Engineer: The target is a histidine phosphatase family protein from a Flavobacteriales bacterium. Its site is mostly loops, with several basic residues and a tryptophan.

Target sequence: MRTLLLTRHAKSSWDDPRQSDFDRPLNARGERDAPAMAERFVRRGLPPPLLVSSTARRAWQTAQAFASALAIPERDIVPVPKAYHAVEDTLLDIVHALPDSATTVMLFGHNPGISGFAYVLCRATGEMATCHTVCLGLDVQRWADVGRGAGRLLWEDFPKLH

Starting minibinder, 91 residues: MTVLEEAKEAMRGASRAQLELLARLVAALARGDEDKMEDVSEEIGSRFDKNDPANARFFEAVIGVISLLQNPEHRGANARELQAELERLRS

This is the structural model for those sequences.
């Protein structure tokens, strides 16, 4: 079984409305939520995931918070520029290209595509809030074998509960 | 021209879909609703390329709305003006 974790980036800033969307950083709430959610993730005791992220600043900053909590060096976060505002089919292509040596992967992305992709893989999932993580179990031997409906929802977490 | 009048003028070129997104943006900013702000801003970014000249006036309107409504000093009055203009354009 392979484990795919889908995480929508934490809340972003509009302090500079002329700043490009790609470069827009986390806001104060996102800066608090990302490490808090990363700590809750660590407490679940899963094998350390390969961290794979959109290179948009808000997604990268979210991935950095998870890497820090997991004691994973930042250089080990895999950049995937095409995850930026990716649609479901592009996210599936990204998953198909994941290294088979990594059995647990966390992908950081953007709505609406990341929520739609979670639903493509598992119809039990819904719309994802910021910093929401969905954990899917996939009964496949290779990432290239992942298809529509292949996922079983193991758990999910997001900042507003608890 | 004021930032408010520039924003209202930029809205006149928006499609029906773009006007709907602008209305959601104004409502989210007027209420300080960070969740709805994030959702609408991500939908805008995913659906419309800011580098496409066909979207230039739309993104001018987006920037104007954010600039007018992130400043609390005149937020209420500016939000009412923008909401009224959007209702007129969407009718």
């Amino acid at each position: 079984m392979r484990t795919l974790l889908l995480t929508r980036h934490a809340k972003s800033s509009w302090d500079d409305p002329r700043q490009s969307d790609f470069d827009r950083p986390l806001n104060a709430r996102g800066e608090r939520d990302a490490p808090a959610m990363a700590e809750r993730f660590v407490r679940r005791g899963l094998p350390p995931p390969l961290l794979v992220s959109s290179t948009a600043r808000r997604a990268w900053q979210t991935a950095q918070a998870f890497a820090s909590a997991l004691a994973i060096p930042e250089r080990d976060i895999v950049p995937v520029p095409k995850a930026y505002h990716a649609v479901e089919d592009t996210l599936l292509d990204i998953v198909h290209a994941l290294p088979d040596s990594a059995t647990t992967v966390m992908l950081f992305g953007h709505n609406p595509g990341i929520s739609g992709f979670a639903y493509v893989l598992c119809r039990a999932t819904g719309e994802m809030a910021t910093c929401h993580t969905v954990c899917l179990g996939l009964d496949v031997q290779r990432w290239a074998d992942v298809g529509r409906g292949a996922g079983r929802l193991l758990w999910e977490d997001f900042p507003k509960l608890h | 021209m004021t930032v408010l009048e520039e924003a209202k003028e930029a809205m006149r070129g928006a499609s029906r879909a773009q006007l709907e997104l602008l209305a959601r943006l104004v409502a989210a900013l007027a209420r300080g609703d960070e969740d709805k702000m994030e959702d609408v801003s991500e939908e805008i970014g995913s659906r419309f390329d800011k580098n496409d000249p066909a979207n230039a006036r739309f993104f001018e309107a987006v920037i104007g709305v954010i600039s007018l409504l992130q400043n609390p000093e005149h937020r209420g009055a500016n939000a009412r003006e923008l909401q009224a203009e959007l209702e007129r354009l969407r009718s």

Analyst: All structures and outcomes here are computed, and none is confirmed by experiment. Each round is compared with the template, the best design so far.

Engineer: Binder E34 rests against target K11, and binder D39 forms a salt bridge with target R8. Which way does E34Q/D39T push predicted binding?

Analyst: Downward. The binder sits differently, with Q34 against target H85 and T39 grazing target W14. Losing two acids probably loosens its hold on the basic site, though their effects can't be separated.

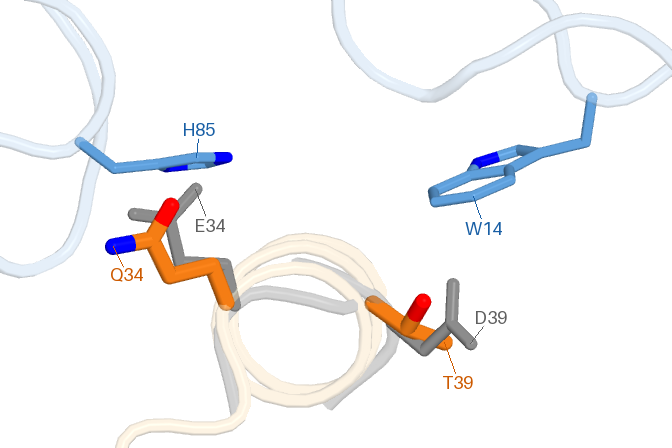
E34Q/D39T near target W14 and H85, old binder overlaid on the new pose, with old side chains gray, new ones orange and target residues blue. Only one of the repeated predictions is pictured each time, with dashes for its possible hydrogen bonds; the text counts only contacts that most of the models share.

Engineer: Binder D35 pairs with target K11 and K160, while binder Q70 hydrogen-bonds to target W14's backbone and touches P17. How would affinity compare with D35Q/Q70Y?

Analyst: It is predicted to be lower. In a different pose, Q35 meets target W14, and Y70 lies around target V87 and P112, hydrogen-bonding to E88. Either lost anchor could be responsible.

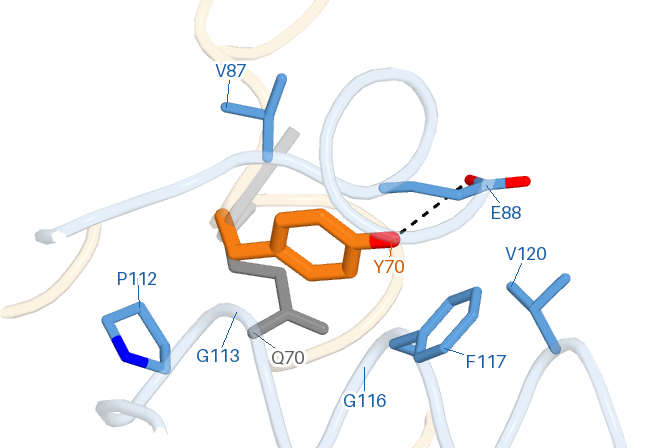
Q70Y among target V87, E88, P112 and neighbors, with the old binder overlaid on the new pose.

Engineer: Binder E38 hydrogen-bonds to target S12, pairs with R24 and touches H9, K11 and T130. Would E38D leave binding unaffected?

Analyst: No, a large drop is predicted. D38 keeps target S12, R24 and T130 but loses H9 and K11. With the charge unchanged, shorter reach is the likely problem.

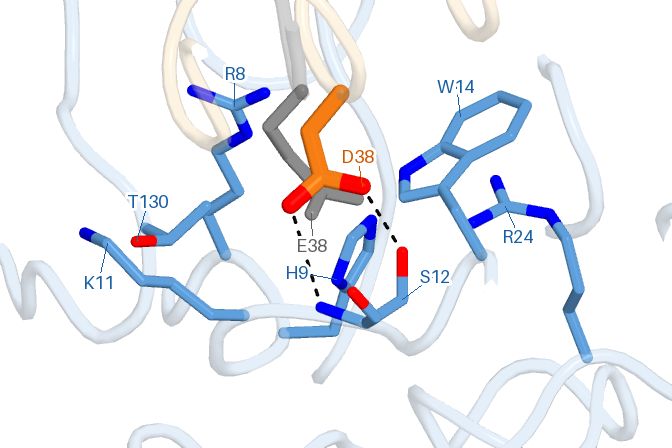
E38D with target H9, K11, S12, R24 and T130.

Engineer: Binder E42 pairs with target R8, hydrogen-bonds to H9 and touches N111. Is E42Y worth it?

Analyst: Not for binding; little change is expected. The pose shifts, and Y42 settles against target Y84 and H85. Aromatic packing may offset the lost polar contacts. The template keeps E42.

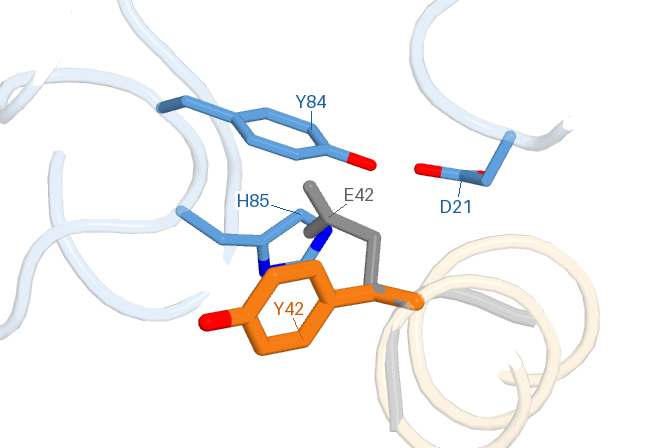
E42Y with target D21, Y84 and H85, the old binder overlaid on the new pose.

Engineer: Where does E42N, replacing that same partner of target R8 and H9, send binding?

Analyst: Sharply downward in the prediction, with no reliable placement of the binder. Asparagine plausibly offers neither glutamate's charge and reach nor tyrosine's broad surface.

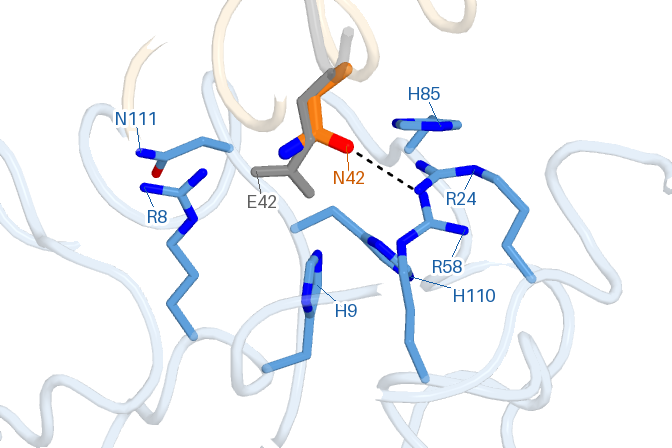
E42N with target R8, H9, R58 and N111.

Engineer: Binder T2 and N51 sit in loops, without lasting target contact. How would a version differing only by T2S/N51D compare?

Analyst: Its predicted affinity is comparable. Neither new residue engages the target, which probably explains it. The starting design remains the template.

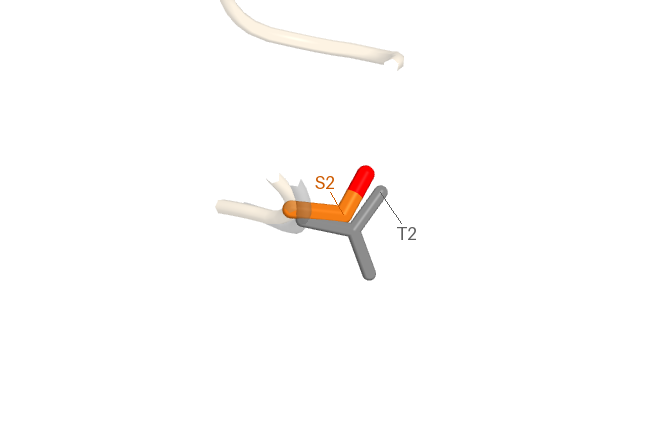
T2S, with no target residue near enough to draw.

Engineer: Binder G45, in helix 3, only brushes target H85. Is binding indifferent to G45Y?

Analyst: No, predicted binding rises, and Y45 joins the template. The ring lies against target W14, D21 and H85, apparently filling space that glycine leaves empty. Replacing glycine may also steady the helix.

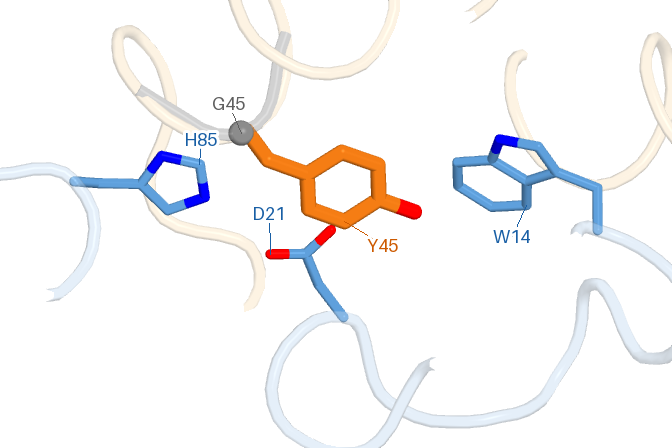
G45Y with target W14, D21 and H85.

Engineer: Binder S41 touches target W14, while binder E73, in a loop, has no stable partner on the target. Is S41V/E73R worthwhile?

Analyst: Probably not; binding is predicted to fall. V41 still meets target W14, and R73 stays out of the interface. Branched valine may crowd the tryptophan, but neither change is isolated.

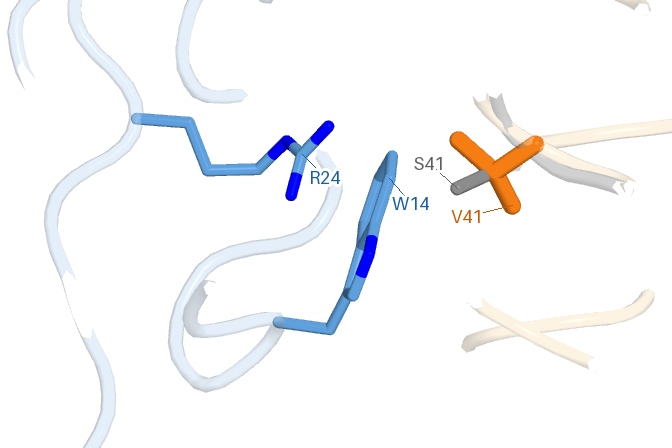
S41V with target W14 and R24.

Engineer: With Y45 in place, binder E38 contacts target K11, S12, R24 and T130. In which direction does E38D push binding now?

Analyst: Far downward, as modelled. D38 hydrogen-bonds to target S12 and W14 but lacks the R24 salt bridge, and binder Y45 loses target W14. The shorter acid seems to disturb neighboring contacts too.

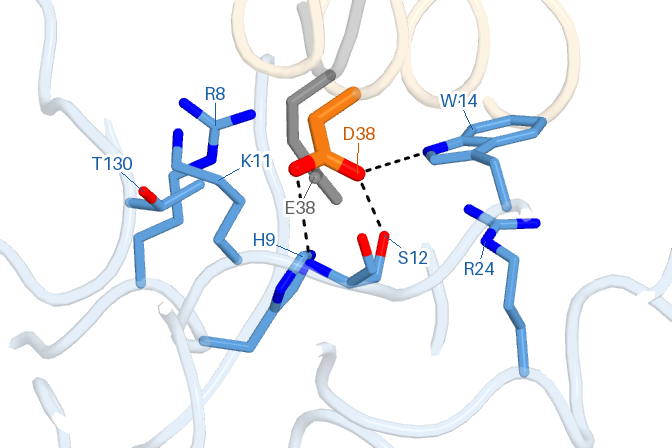
E38D with target S12, W14, R24 and T130.

Engineer: Imagine E38Y instead, replacing the same glutamate beside target S12 and R24. How would affinity compare?

Analyst: It is predicted to be much lower. Y38 leans on target W14 and gives up the hydrogen bonds and salt bridge. Bulk apparently cannot replace that polar fit.

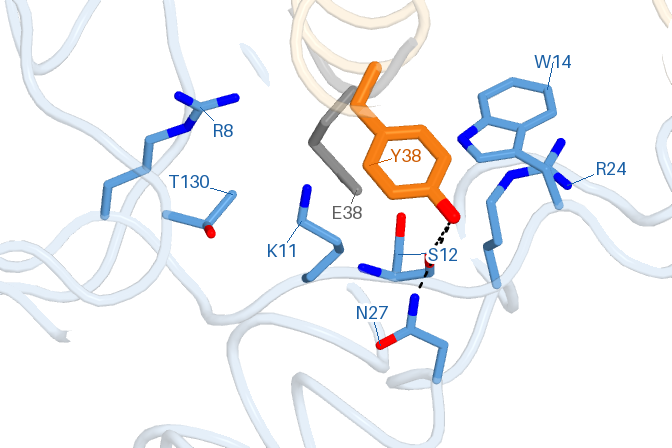
E38Y with target K11, S12, W14 and R24.

Engineer: Binder S41 still rests against target W14. Would S41G leave binding as it is?

Analyst: No, a gain is predicted, and G41 is carried forward. It only skims target W14, while binder Q70 picks up target D15. Removing the side chain may let the helix seat better, which fits the earlier valine result.

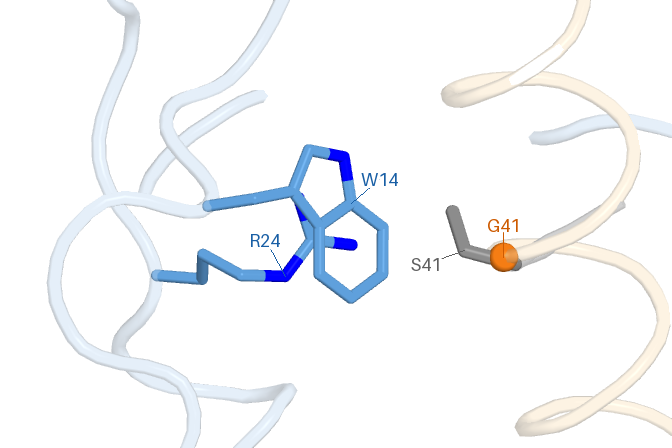
S41G with target W14 and R24.

Engineer: Is E38D worth making on this template, where binder E38 still holds target K11, S12, R24 and T130?

Analyst: Probably not; predicted binding falls. D38 retains all those partners and adds a hydrogen bond to target W14, so the contacts don't explain the loss.

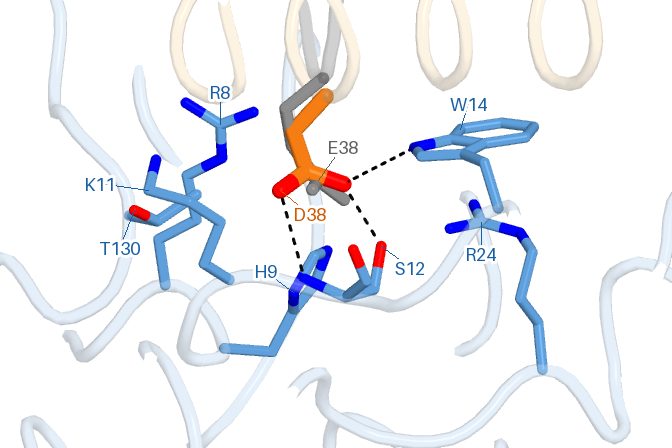
E38D with target K11, S12, W14, R24 and T130.

Engineer: Binder M37 lies against target W14. Which way does M37D move binding?

Analyst: Essentially nowhere in the prediction, so M37 stays. D37 pairs with target K11 and hydrogen-bonds to W14, but binder D35 loses its own bridge to that lysine. The gains and losses may cancel.

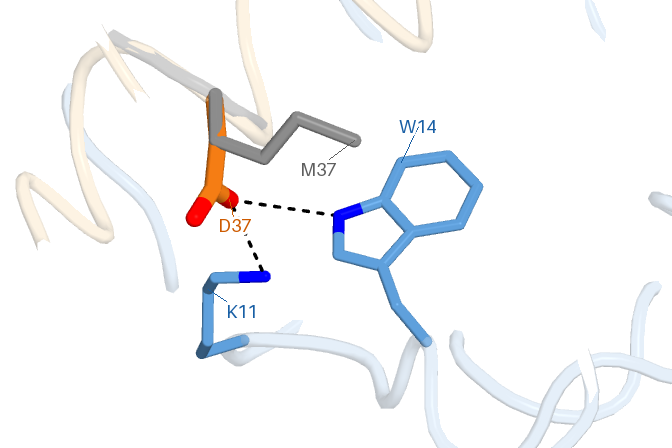
M37D with target K11 and W14.

Engineer: Binder M37 touches target W14, and the binder's loop residue K50 grazes target P17, R18 and Q19. How would M37F/K50E compare?

Analyst: Its predicted affinity is higher, and both changes enter the template. F37 rests on target W14, while E50 meets target S20 and D21, hydrogen-bonding to the latter's backbone. Aromatic packing, the new loop contact or both could contribute.

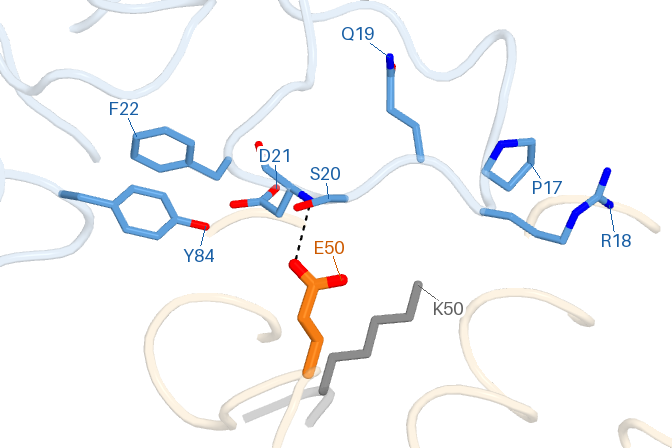
K50E with target P17, R18, Q19, S20 and D21.

Engineer: Binder Y45 now sits against target W14 and D21. Is it true that Y45R would make no difference?

Analyst: No, predicted binding drops steeply. R45 keeps both partners, touches target H85 and forms a salt bridge with target D21, so the contacts alone don't account for it. Perhaps a positive charge suits this basic site less than a neutral ring does.

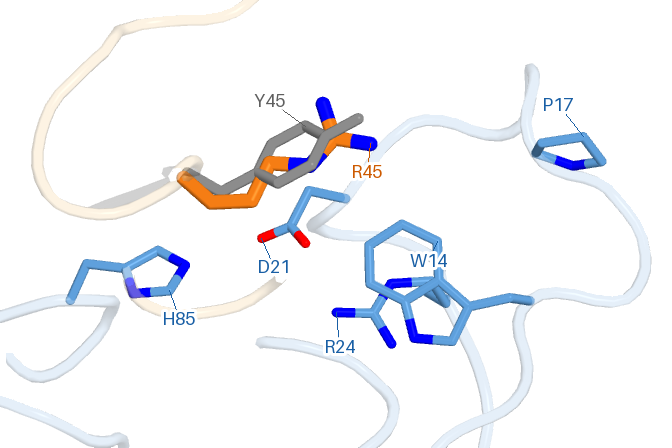
Y45R with target W14, D21, R24 and H85.

Engineer: Which design ranks best overall?

Analyst: The one carrying M37F/S41G/G45Y/K50E. It is predicted to bind far better than the start, with a confidently modelled interface.

Its sequence: MTVLEEAKEAMRGASRAQLELLARLVAALARGDEDKFEDVGEEIYSRFDENDPANARFFEAVIGVISLLQNPEHRGANARELQAELERLRS

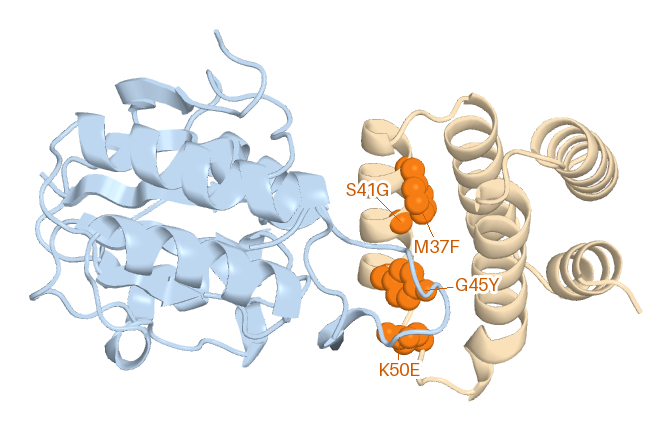
The final complex, with the target pale blue, the binder pale orange and side chains that differ from the start as orange spheres.

Engineer: What does this target want from a binder?

Analyst: The predictions favor an acidic face on binder helix 3. D35 pairs with target K11, R29 and K160, D39 with target R8, and E42 with target R8 and R58. Binder position 38 favors glutamate, hydrogen-bonded to target S12, while position 42 also tolerates tyrosine in a shifted pose.

Around target W14, they favor tyrosine at binder position 45 and glycine at 41. Binder F37 and E50 are supported only as a pair. On binder helix 4, I63 and I66 cover the target loop bearing W14, P17 and R18, and binder Q70 hydrogen-bonds to its backbone.

They disfavor aspartate or tyrosine at binder position 38, asparagine at 42 and arginine at 45. Paired changes also caution against neutralizing the helix 3 acids or enlarging position 41. An added salt bridge does not by itself promise better predicted binding.